Fitting a minibinder to a DUF1311 domain-containing protein

How does a small protein hold on to a surface where aromatic rings, small nonpolar side chains, acidic groups and exposed backbone all lie close together? Burying the greasy parts generally pays, but polar groups that lose their water need new partners. That was the problem posed to a 76-residue minibinder by a site on a DUF1311 domain-containing protein from Enterobacterales. Every complex here was modeled and every binding outcome predicted, with nothing measured.

The target sequence was: MKIILTLPVLLLFSSVAAEDDDYFKNEILESCYSKPVTAAVPNCMIYLADQKKTEYENQFKSLLKKVELRKDDFHNYKDFVQHLRKSKDQWDSFIGEECITEAYLDEYDSFAFHTDKNACTIKGYSERINYYANYQFE

The starting binder was: MRRDYSVEELARALADELGLVDGAYPFSLNGEPGTLTVYRDGTARVVPAGSDEPLELSEDELQEVLANFLWFYERR

Folding the sequences together gives this model.
């Protein structure tokens, strides 16, 4: 009797994002602006904005865990969390519109349009990450 | 980023992505403007502004240019 072992295809899917990570490794706003090829500038900004969005979402989850660990210290824990989540959703909508407004200082769908939109997004998420990381709720 | 694609593969993929018969795109290298032209036969060329001759780009340089254009248009 022959036993055929097949590797699951799922291992192949886990490696796709690593190729983009290797290409854009250690990028910051200034390194993105300094790319010598025009299309590389908005690509770098798009990638960095996506990375910051992930960091931002993780920072919010971390805040929710800290608040939950101290839920007995709140007079109205459920209402606090409900409004914290709603304020995040409203801020997400606001930053989306604000950064699209900045993008329209340039021709729609141009390299500059996407550069400015994503640079605005990176700055916005970076500020909000700090706001959540230092949230005072003693 | 499809850095393992050949120049021919990248040029074909970019032409297909944009639905081009032929296509000329604004291009800049180190702040110097030009035009990237991509053909459905898997060739591409960069012509600097004010010139009628293509830049002599290495295969690696042209591959990087095309890979970035493809990545942008797939994701924008």
């Amino acid at each position: 009797m022959k036993i055929i072992l097949t590797l699951p295809v799922l291992l192949l899917f886990s490696s796709v994002a690593a190729e983009d990570d290797d290409y854009f490794k250690n990028e910051i706003l200034e390194s993105c602006y300094s790319k010598p090829v025009t299309a590389a500038v908005p690509n770098c900004m798009i990638y960095l904005a996506d990375q910051k969005k992930t960091e931002y979402e993780n920072q919010f989850k971390s805040l929710l865990k800290k608040v939950e660990l101290r839920k007995d210290d709140f007079h109205n824990y459920k209402d606090f969390v409900q409004h914290l989540r709603k304020s995040k959703d409203q801020w997400d909508s606001f930053i989306g519109e604000e950064c699209i407004t900045e993008a329209y200082l340039d021709e729609y769908d141009s390299f500059a349009f996407h550069t400015d939109k994503n640079a605005c997004t990176i700055k916005g998420y970076s500020e909000r990450i700090n706001y959540y990381a230092n949230y005072q709720f003693e | 980023m499809r850095r393992d694609y050949s120049v021919e593969e990248l040029a074909r993929a970019l032409a297909d992505e944009l639905g081009l018969v032929d296509g000329a795109y604004p291009f800049s290298l180190n702040g110097e403007p030009g035009t990237l032209t991509v053909y459905r036969d898997g060739t591409a060329r960069v012509v600097p502004a004010g010139s009628d001759e293509p830049l002599e780009l290495s295969e690696d340089e042209l591959q990087e240019v095309l890979a970035n254009f493809l990545w942008f248009y797939e994701r924008r």

The binder's second helix lay across the target's Tyr23, Asn43 and Phe111, while its first strand ran beside the target's Pro36 to Thr38. Each design put mutations into the best binder so far, which I'll call the parent sequence.

The first design had aspartate in place of Asn30, a loop residue bonded backbone to backbone with the target's Pro36, and histidine in place of Arg75, a helix residue salt-bridged to the target's Asp20. Introduced together, they were a predicted improvement for binding, and both were kept. The backbone hydrogen bond survived, while His75 only grazed the target's Ser15, Val16, Asp20 and Ile46. These contacts did not explain the gain.

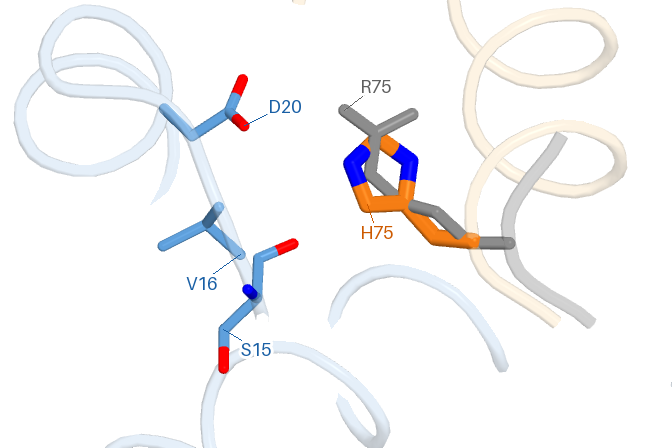
Histidine in place of Arg75 near the target's Ser15, Val16 and Asp20, with the old side chain gray, the new one orange and target residues blue. Here and below, any dashes link polar atoms that lie close in one sampled model; the text goes by what most predictions agree on, which may be fewer bonds.

Next came isoleucine in place of Val65, which rested against the target's Val37 from the second helix. This variant's affinity was estimated to be higher than the parent's, and it became the parent sequence. Ile65 met the same valine, and its extra carbon probably made that nonpolar contact snugger.

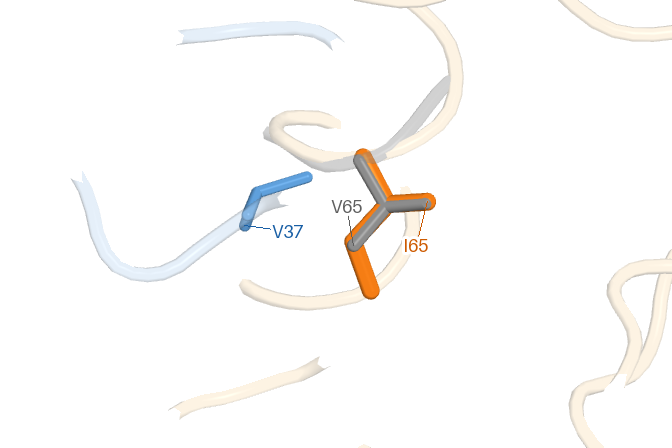
Isoleucine in place of Val65, beside the target's Val37.

Leucine in place of Tyr25, a strand residue without steady target contact, came with glutamine in place of Asn68, a helix residue that hydrogen-bonded to the target's Tyr23 and Asn43 and touched its Ala39 and Ala40. Compared with the parent sequence, the pair produced looser predicted binding and was dropped. Gln68 kept the hydrogen bonds but left Ala39, and the binder's Met1 and Trp71 lost their bonds to the target's Asp20. Either mutation could have been responsible.

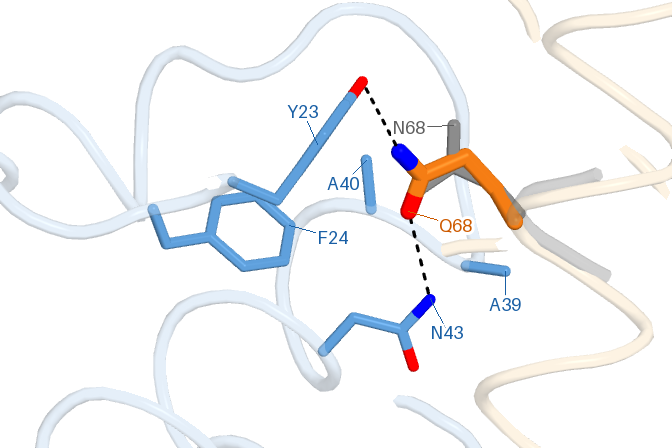
Glutamine in place of Asn68, among the target's Tyr23, Ala39, Ala40 and Asn43.

Glutamine in place of Asn68 appeared again, now with aspartates in place of Leu20 and Val21, loop residues with no regular target partner. Here computed binding was weaker than that of the parent, which stayed. Gln68 still bonded to the target's Tyr23 and Asn43, but the binder shifted, taking Ile65 off the target's Val37 and Trp71 off the target's Asp20. A charge replacing Leu20 may have disturbed the binder's own packing.

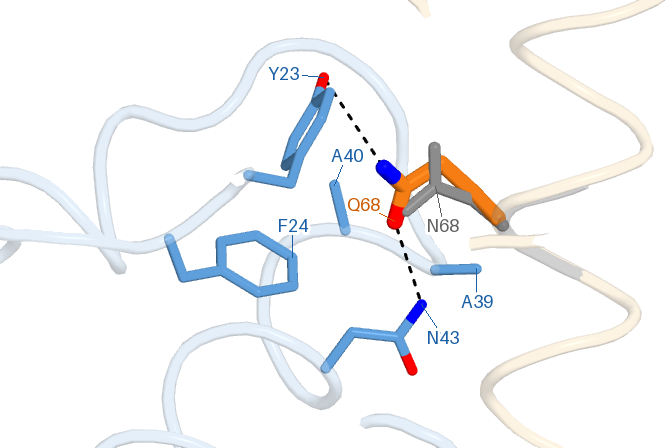
Glutamine in place of Asn68 near the target's Tyr23 and Asn43, with the old binder laid onto the new pose.

A related design combined glutamine in place of Asn68 and aspartate in place of Val21 with glutamine in place of Gly34, a second-strand residue lacking steady target contact. In this binder, the trio was a predicted improvement and was carried forward. Gln68 held its hydrogen bonds and touched the target's Tyr23, Ala39 and Ala40. The binder's Phe27 and Ser28 settled against the target's Val37 and Thr38, although Leu29 eased off the target's Pro36 and Trp71 off the target's Phe24. Since Gln68 had also appeared in two setbacks, its companions evidently mattered.

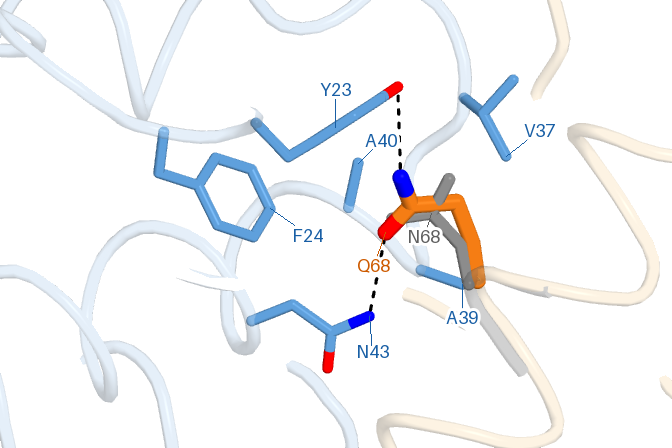
Glutamine in place of Asn68, with the target's Tyr23, Val37, Ala39, Ala40 and Asn43.

Then came histidine in place of Phe27, tryptophan in place of Gln68 and tyrosine in place of Arg76. The first two had the contacts just described, while the terminal arginine lay against the target's His114 and formed a salt bridge with its Asp109. Affinity was estimated to be far lower than the parent's, and the design was discarded. No reliable binding arrangement emerged. Tryptophan may have been too bulky at 68, but the other mutations could also have hurt.

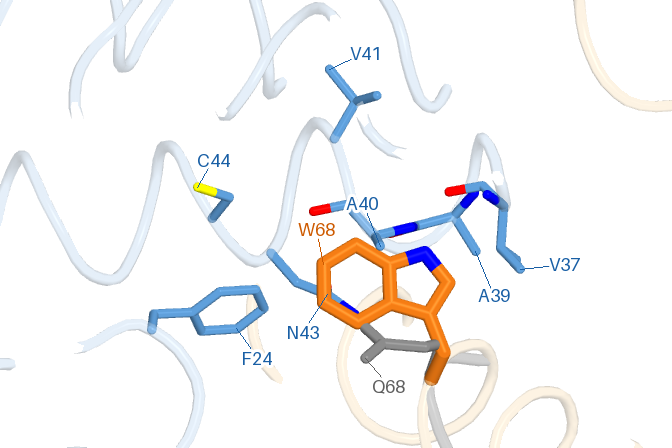
Tryptophan in place of Gln68, laid onto the earlier pose near the target's Phe24, Ala40 and Asn43.

Another design put arginine in place of Phe27, the neighbor of the target's Val37; glycine in place of Phe69, which lay on the target's Ala39 and Phe111; and arginine in place of His75, which brushed the target's Ile46. Against the parent sequence, these produced much looser predicted binding and were rejected. The binder could not be placed with confidence. Losing both rings, and putting flexible glycine in a helix, offered a plausible reason.

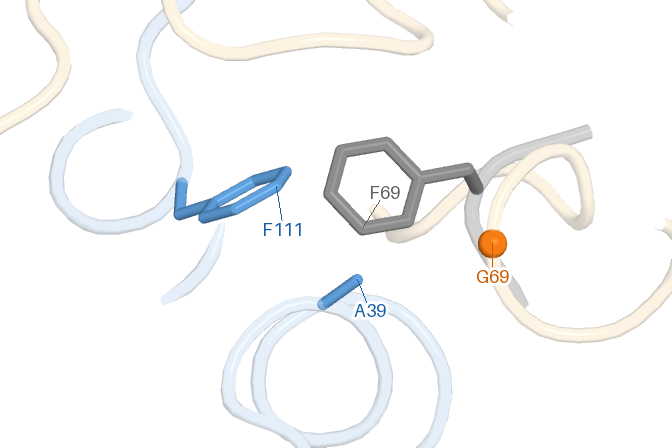
Glycine in place of Phe69, laid onto the earlier pose beside the target's Ala39 and Phe111.

Tyrosine in place of Phe27 was paired with histidine in place of Phe72, whose ring reached from the helix to the target's Pro42, Phe111 and His114. This variant's modeled binding was far weaker than that of the parent, which was retained. Its position on the target was uncertain. Both mutations added polarity at largely nonpolar contacts, so either could have been costly.

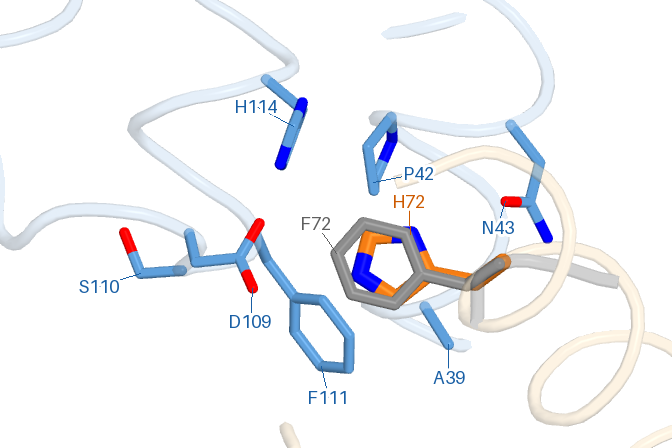
Histidine in place of Phe72, laid onto the earlier pose by the target's Pro42, Phe111 and His114.

The following design had threonine in place of Phe27, isoleucine in place of Leu29, which skimmed the target's Pro36 and Val37, and glutamine in place of the salt-bridging Arg76. Together they were a large predicted setback and were not kept. Gln76 hydrogen-bonded to the target's His114 but left its Asp109, while Thr27 and Ile29 only grazed the target's Thr38 and Pro36. The new bond apparently could not repay the lost ring and charge pair.

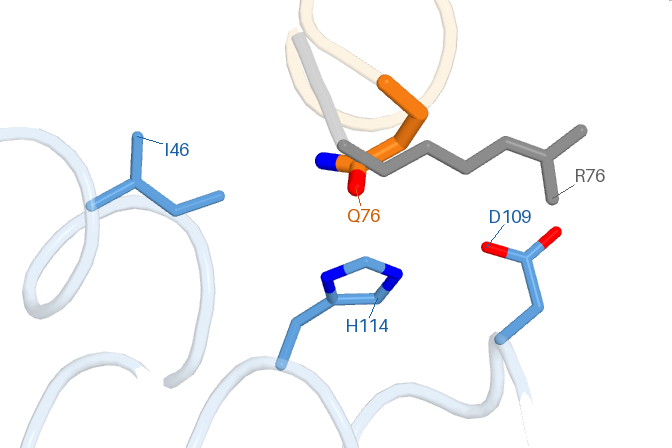
Glutamine in place of Arg76, near the target's Ile46, Asp109 and His114.

Tryptophan in place of Phe69, on the target's Ala39 and Phe111, came with glutamate in place of Arg76, the partner of the target's Asp109. Estimated affinity was far lower than that of the parent sequence, which stood. Trp69 kept the same neighbors, but Glu76 set a negative charge beside Asp109, and the binder's strand lost contacts with the target's Val37 and Thr38. Repulsion was a likely contributor, perhaps along with crowding by the larger ring.

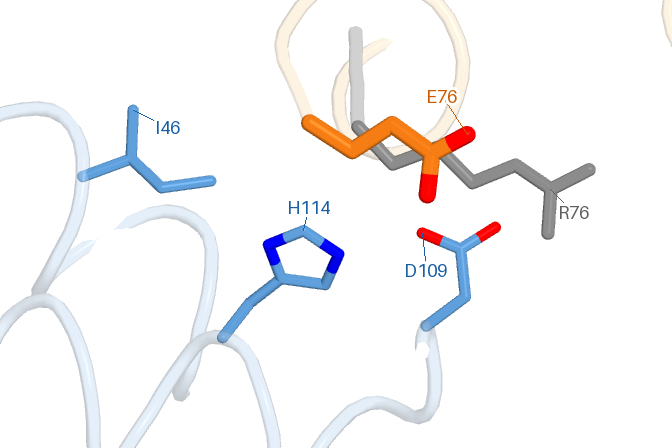
Glutamate in place of Arg76, near the target's Ile46, Asp109 and His114.

Threonine in place of Phe72, the ring against the target's Pro42, Phe111 and His114, was tested alone. Compared with the parent, it produced much looser predicted binding and was set aside. No dependable complex emerged, but this time the loss belonged to one position. A small, branched side chain presumably could not cover that patch, and it also suited a helix less well.

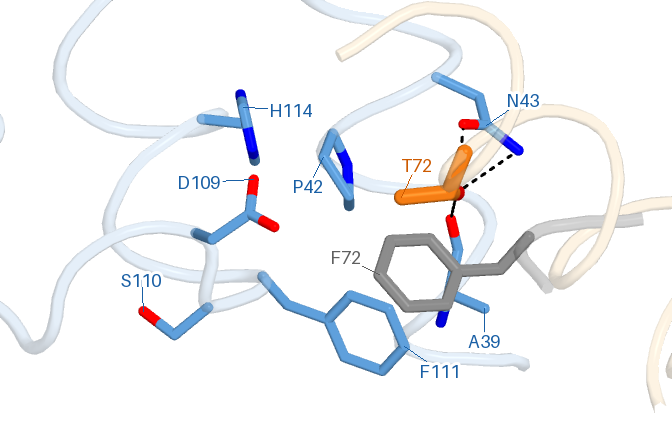
Threonine in place of Phe72, with the target's Pro42, Asn43, Phe111 and His114.

At the chain's two ends, phenylalanine went in place of Met1, which touched the target's Tyr23 and Phe24, and histidine in place of the salt-bridging Arg76. The resulting binding was computed to be far weaker than the parent's, and neither was adopted. Phe1 touched Tyr23 but not Phe24, and its backbone bonded to the target's Asp20. His76 lay against the target's Ile46 and His114. The missing bridge to the target's Asp109 was again a suspect.

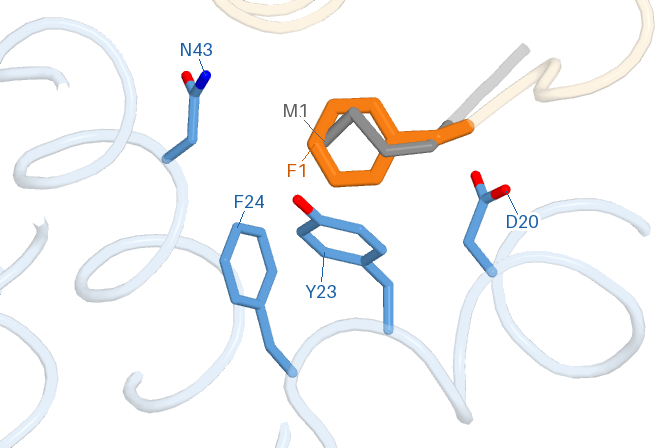
Phenylalanine in place of Met1, by the target's Asp20, Tyr23 and Phe24.

Glycine in place of Asp22, a loop residue with no lasting target contact, accompanied glutamate in place of Gln68, which bonded to the target's Tyr23 and Asn43. Introduced into this binder, they were a predicted improvement and gave the new parent sequence. Glu68 kept those bonds, and the binder's Trp71 regained the target's Phe24, although Glu64 lost its hold on the target's Tyr23. The carboxylate may have been a better hydrogen-bond acceptor, or glycine may have relaxed the loop.

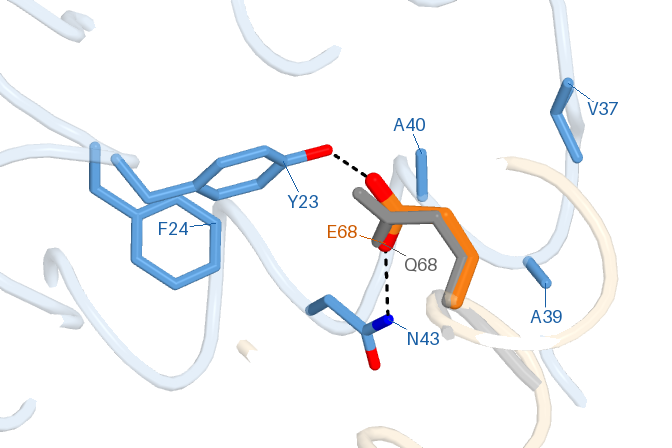
Glutamate in place of Gln68, among the target's Tyr23, Ala40 and Asn43.

Along the helix, isoleucine went in place of Phe69, on the target's Ala39 and Phe111, and tyrosine in place of Trp71, which bonded to the target's Asp20 and touched its Phe24, Asn43 and Ile46. This variant's affinity was estimated to be far below the parent's, and it was dropped. Ile69 scarcely reached Ala39, and Tyr71 retained only Asn43, though the binder's Tyr25 now met Phe111. The smaller side chains probably left too much surface uncovered.

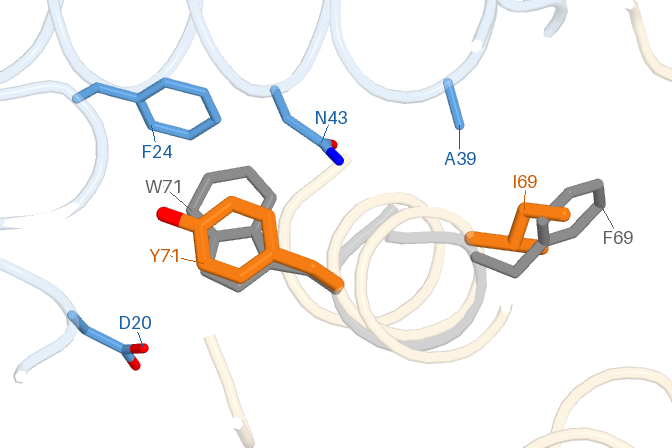
Tyrosine in place of Trp71 and isoleucine in place of Phe69 near the target's Asp20, Phe24, Ala39 and Asn43, with the old binder laid onto the new pose.

Glycine in place of Met1, beside the target's Tyr23 and Phe24, was joined by tryptophan in place of Phe72, on the patch around the target's Pro42. Relative to the parent sequence, they produced much looser modeled binding and were rejected. Trp72 added contacts with the target's Asp109 and Ser110, but the binder's Phe69 and Trp71 lost the target's Phe111 and Phe24, respectively. Gly1 made only a backbone bond to the target's Glu19. The bigger ring may have displaced its neighbors, or losing methionine may have hurt.

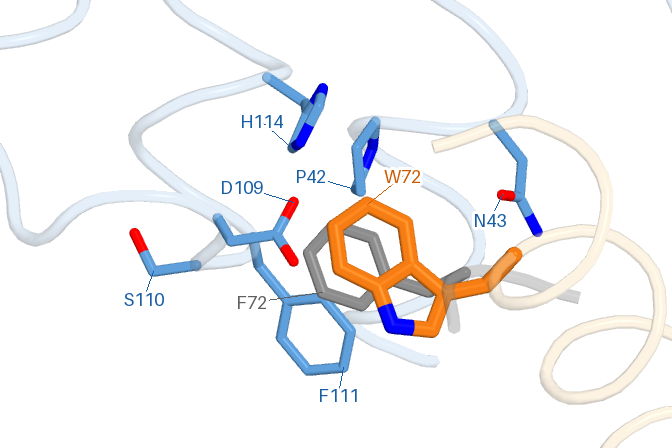
Tryptophan in place of Phe72, with the target's Pro42, Asp109, Ser110, Phe111 and His114.

Next were valine in place of Leu29, which brushed the target's Pro36 and Val37, and asparagine in place of Glu64, which brushed its Tyr23. This design's predicted binding was on par with the parent's, and the parent stayed. Both new residues made the same faint contacts, suggesting that little depended on these side chains.

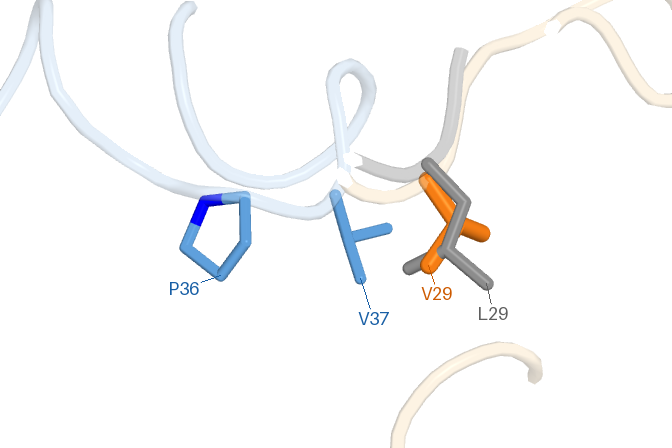
Valine in place of Leu29, beside the target's Pro36 and Val37.

Histidine in place of Phe27 then came with tyrosines in place of Glu64 and of Ser28, a strand residue that nestled against the target's Thr38 and hydrogen-bonded to it through the backbone. The combination was a predicted setback and was not retained. His27 and Tyr64 both touched the target's Val37, and Tyr28 still met Thr38, but without the hydrogen bonds. That lost pairing was a likely cost.

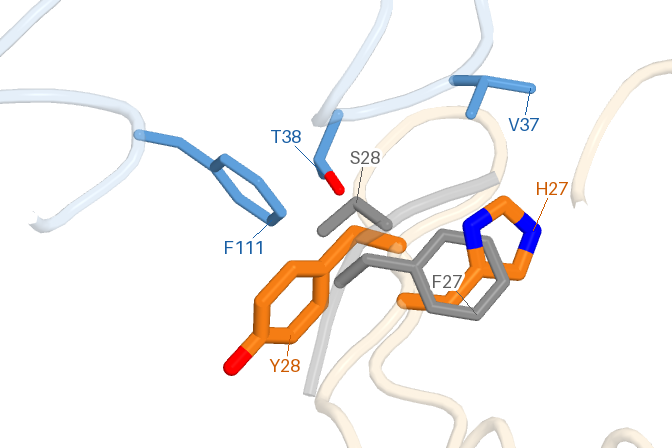
Tyrosine in place of Ser28 and histidine in place of Phe27, near the target's Val37, Thr38 and Phe111.

Leucines also went in place of Phe27 and Ser28, the partners of the target's Val37 and Thr38. Affinity was estimated to be far lower than that of the parent sequence, which remained. Leu28 preserved the backbone bonds but not the close packing, and Leu27 left Val37 and only skimmed Thr38. Backbone pairing alone seemed insufficient.

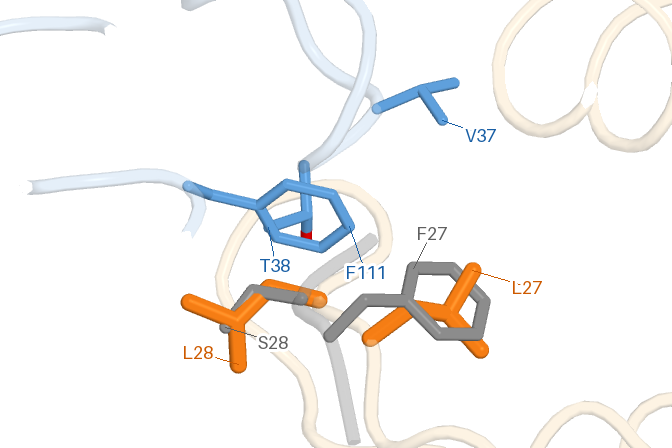
Leucines in place of Ser28 and Phe27, near the target's Val37, Thr38 and Phe111.

Lysine in place of Trp71 changed the residue spanning the target's Asp20, Phe24, Asn43 and Ile46. Compared with the parent, this single mutation produced much looser predicted binding and was discarded. Lys71 touched only Asn43, forming no salt bridge with Asp20, and the binder's Met1 lost its hold on the target's Asp20 and Tyr23. Like tyrosine earlier, lysine apparently could not match the indole's broad face and well-placed hydrogen-bond donor.

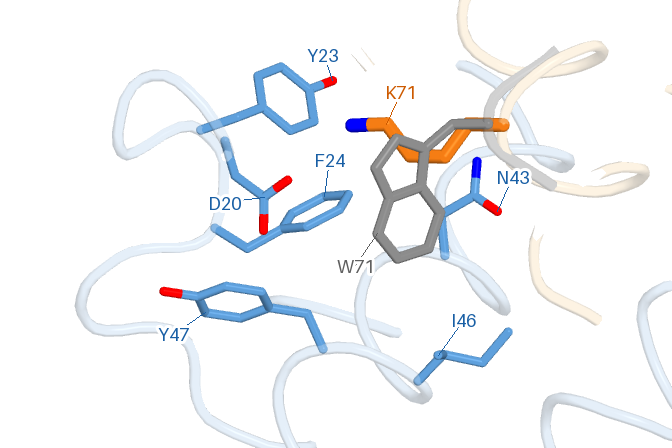
Lysine in place of Trp71, among the target's Asp20, Phe24, Asn43 and Ile46.

The best design was therefore the one that introduced Gly22 and Glu68, having inherited Asp21, Asp30, Gln34, Ile65 and His75. Its interface was modeled with confidence, and it was predicted to bind far better than the starting binder.

Its sequence was: MRRDYSVEELARALADELGLDGGAYPFSLDGEPQTLTVYRDGTARVVPAGSDEPLELSEDELQEILAEFLWFYEHR

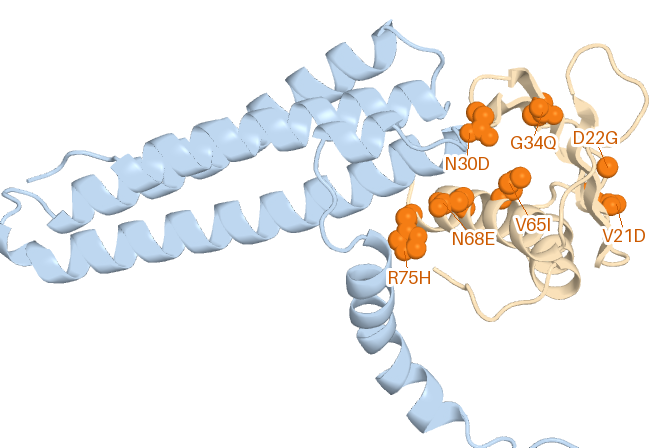
The whole final complex, with the target pale blue, the binder pale orange and side chains that differ from the start as orange spheres.

So what did this target want from a binder? The predictions favored an aromatic helix face, with tryptophan at 71 reaching the target's Asp20 and Phe24, and phenylalanine at 72 covering its Pro42, Phe111 and His114. They also favored isoleucine at 65 against the target's Val37. Those three preferences rested on single mutations.

Less directly, through combined mutations, they favored phenylalanines at binder positions 27 and 69, methionine at 1, serine at 28 with its backbone paired to the target's Thr38, a hydrogen-bonding side chain such as glutamate at 68 for the target's Tyr23 and Asn43, and arginine at 76 opposite the target's Asp109. Binder positions 29 and 64 appeared to allow some freedom. The changes to avoid, by these predictions, were shrinking the interface rings or making them polar, forcing extra bulk into 28, 68, 69 or 72, and removing or reversing the positive charge at 76.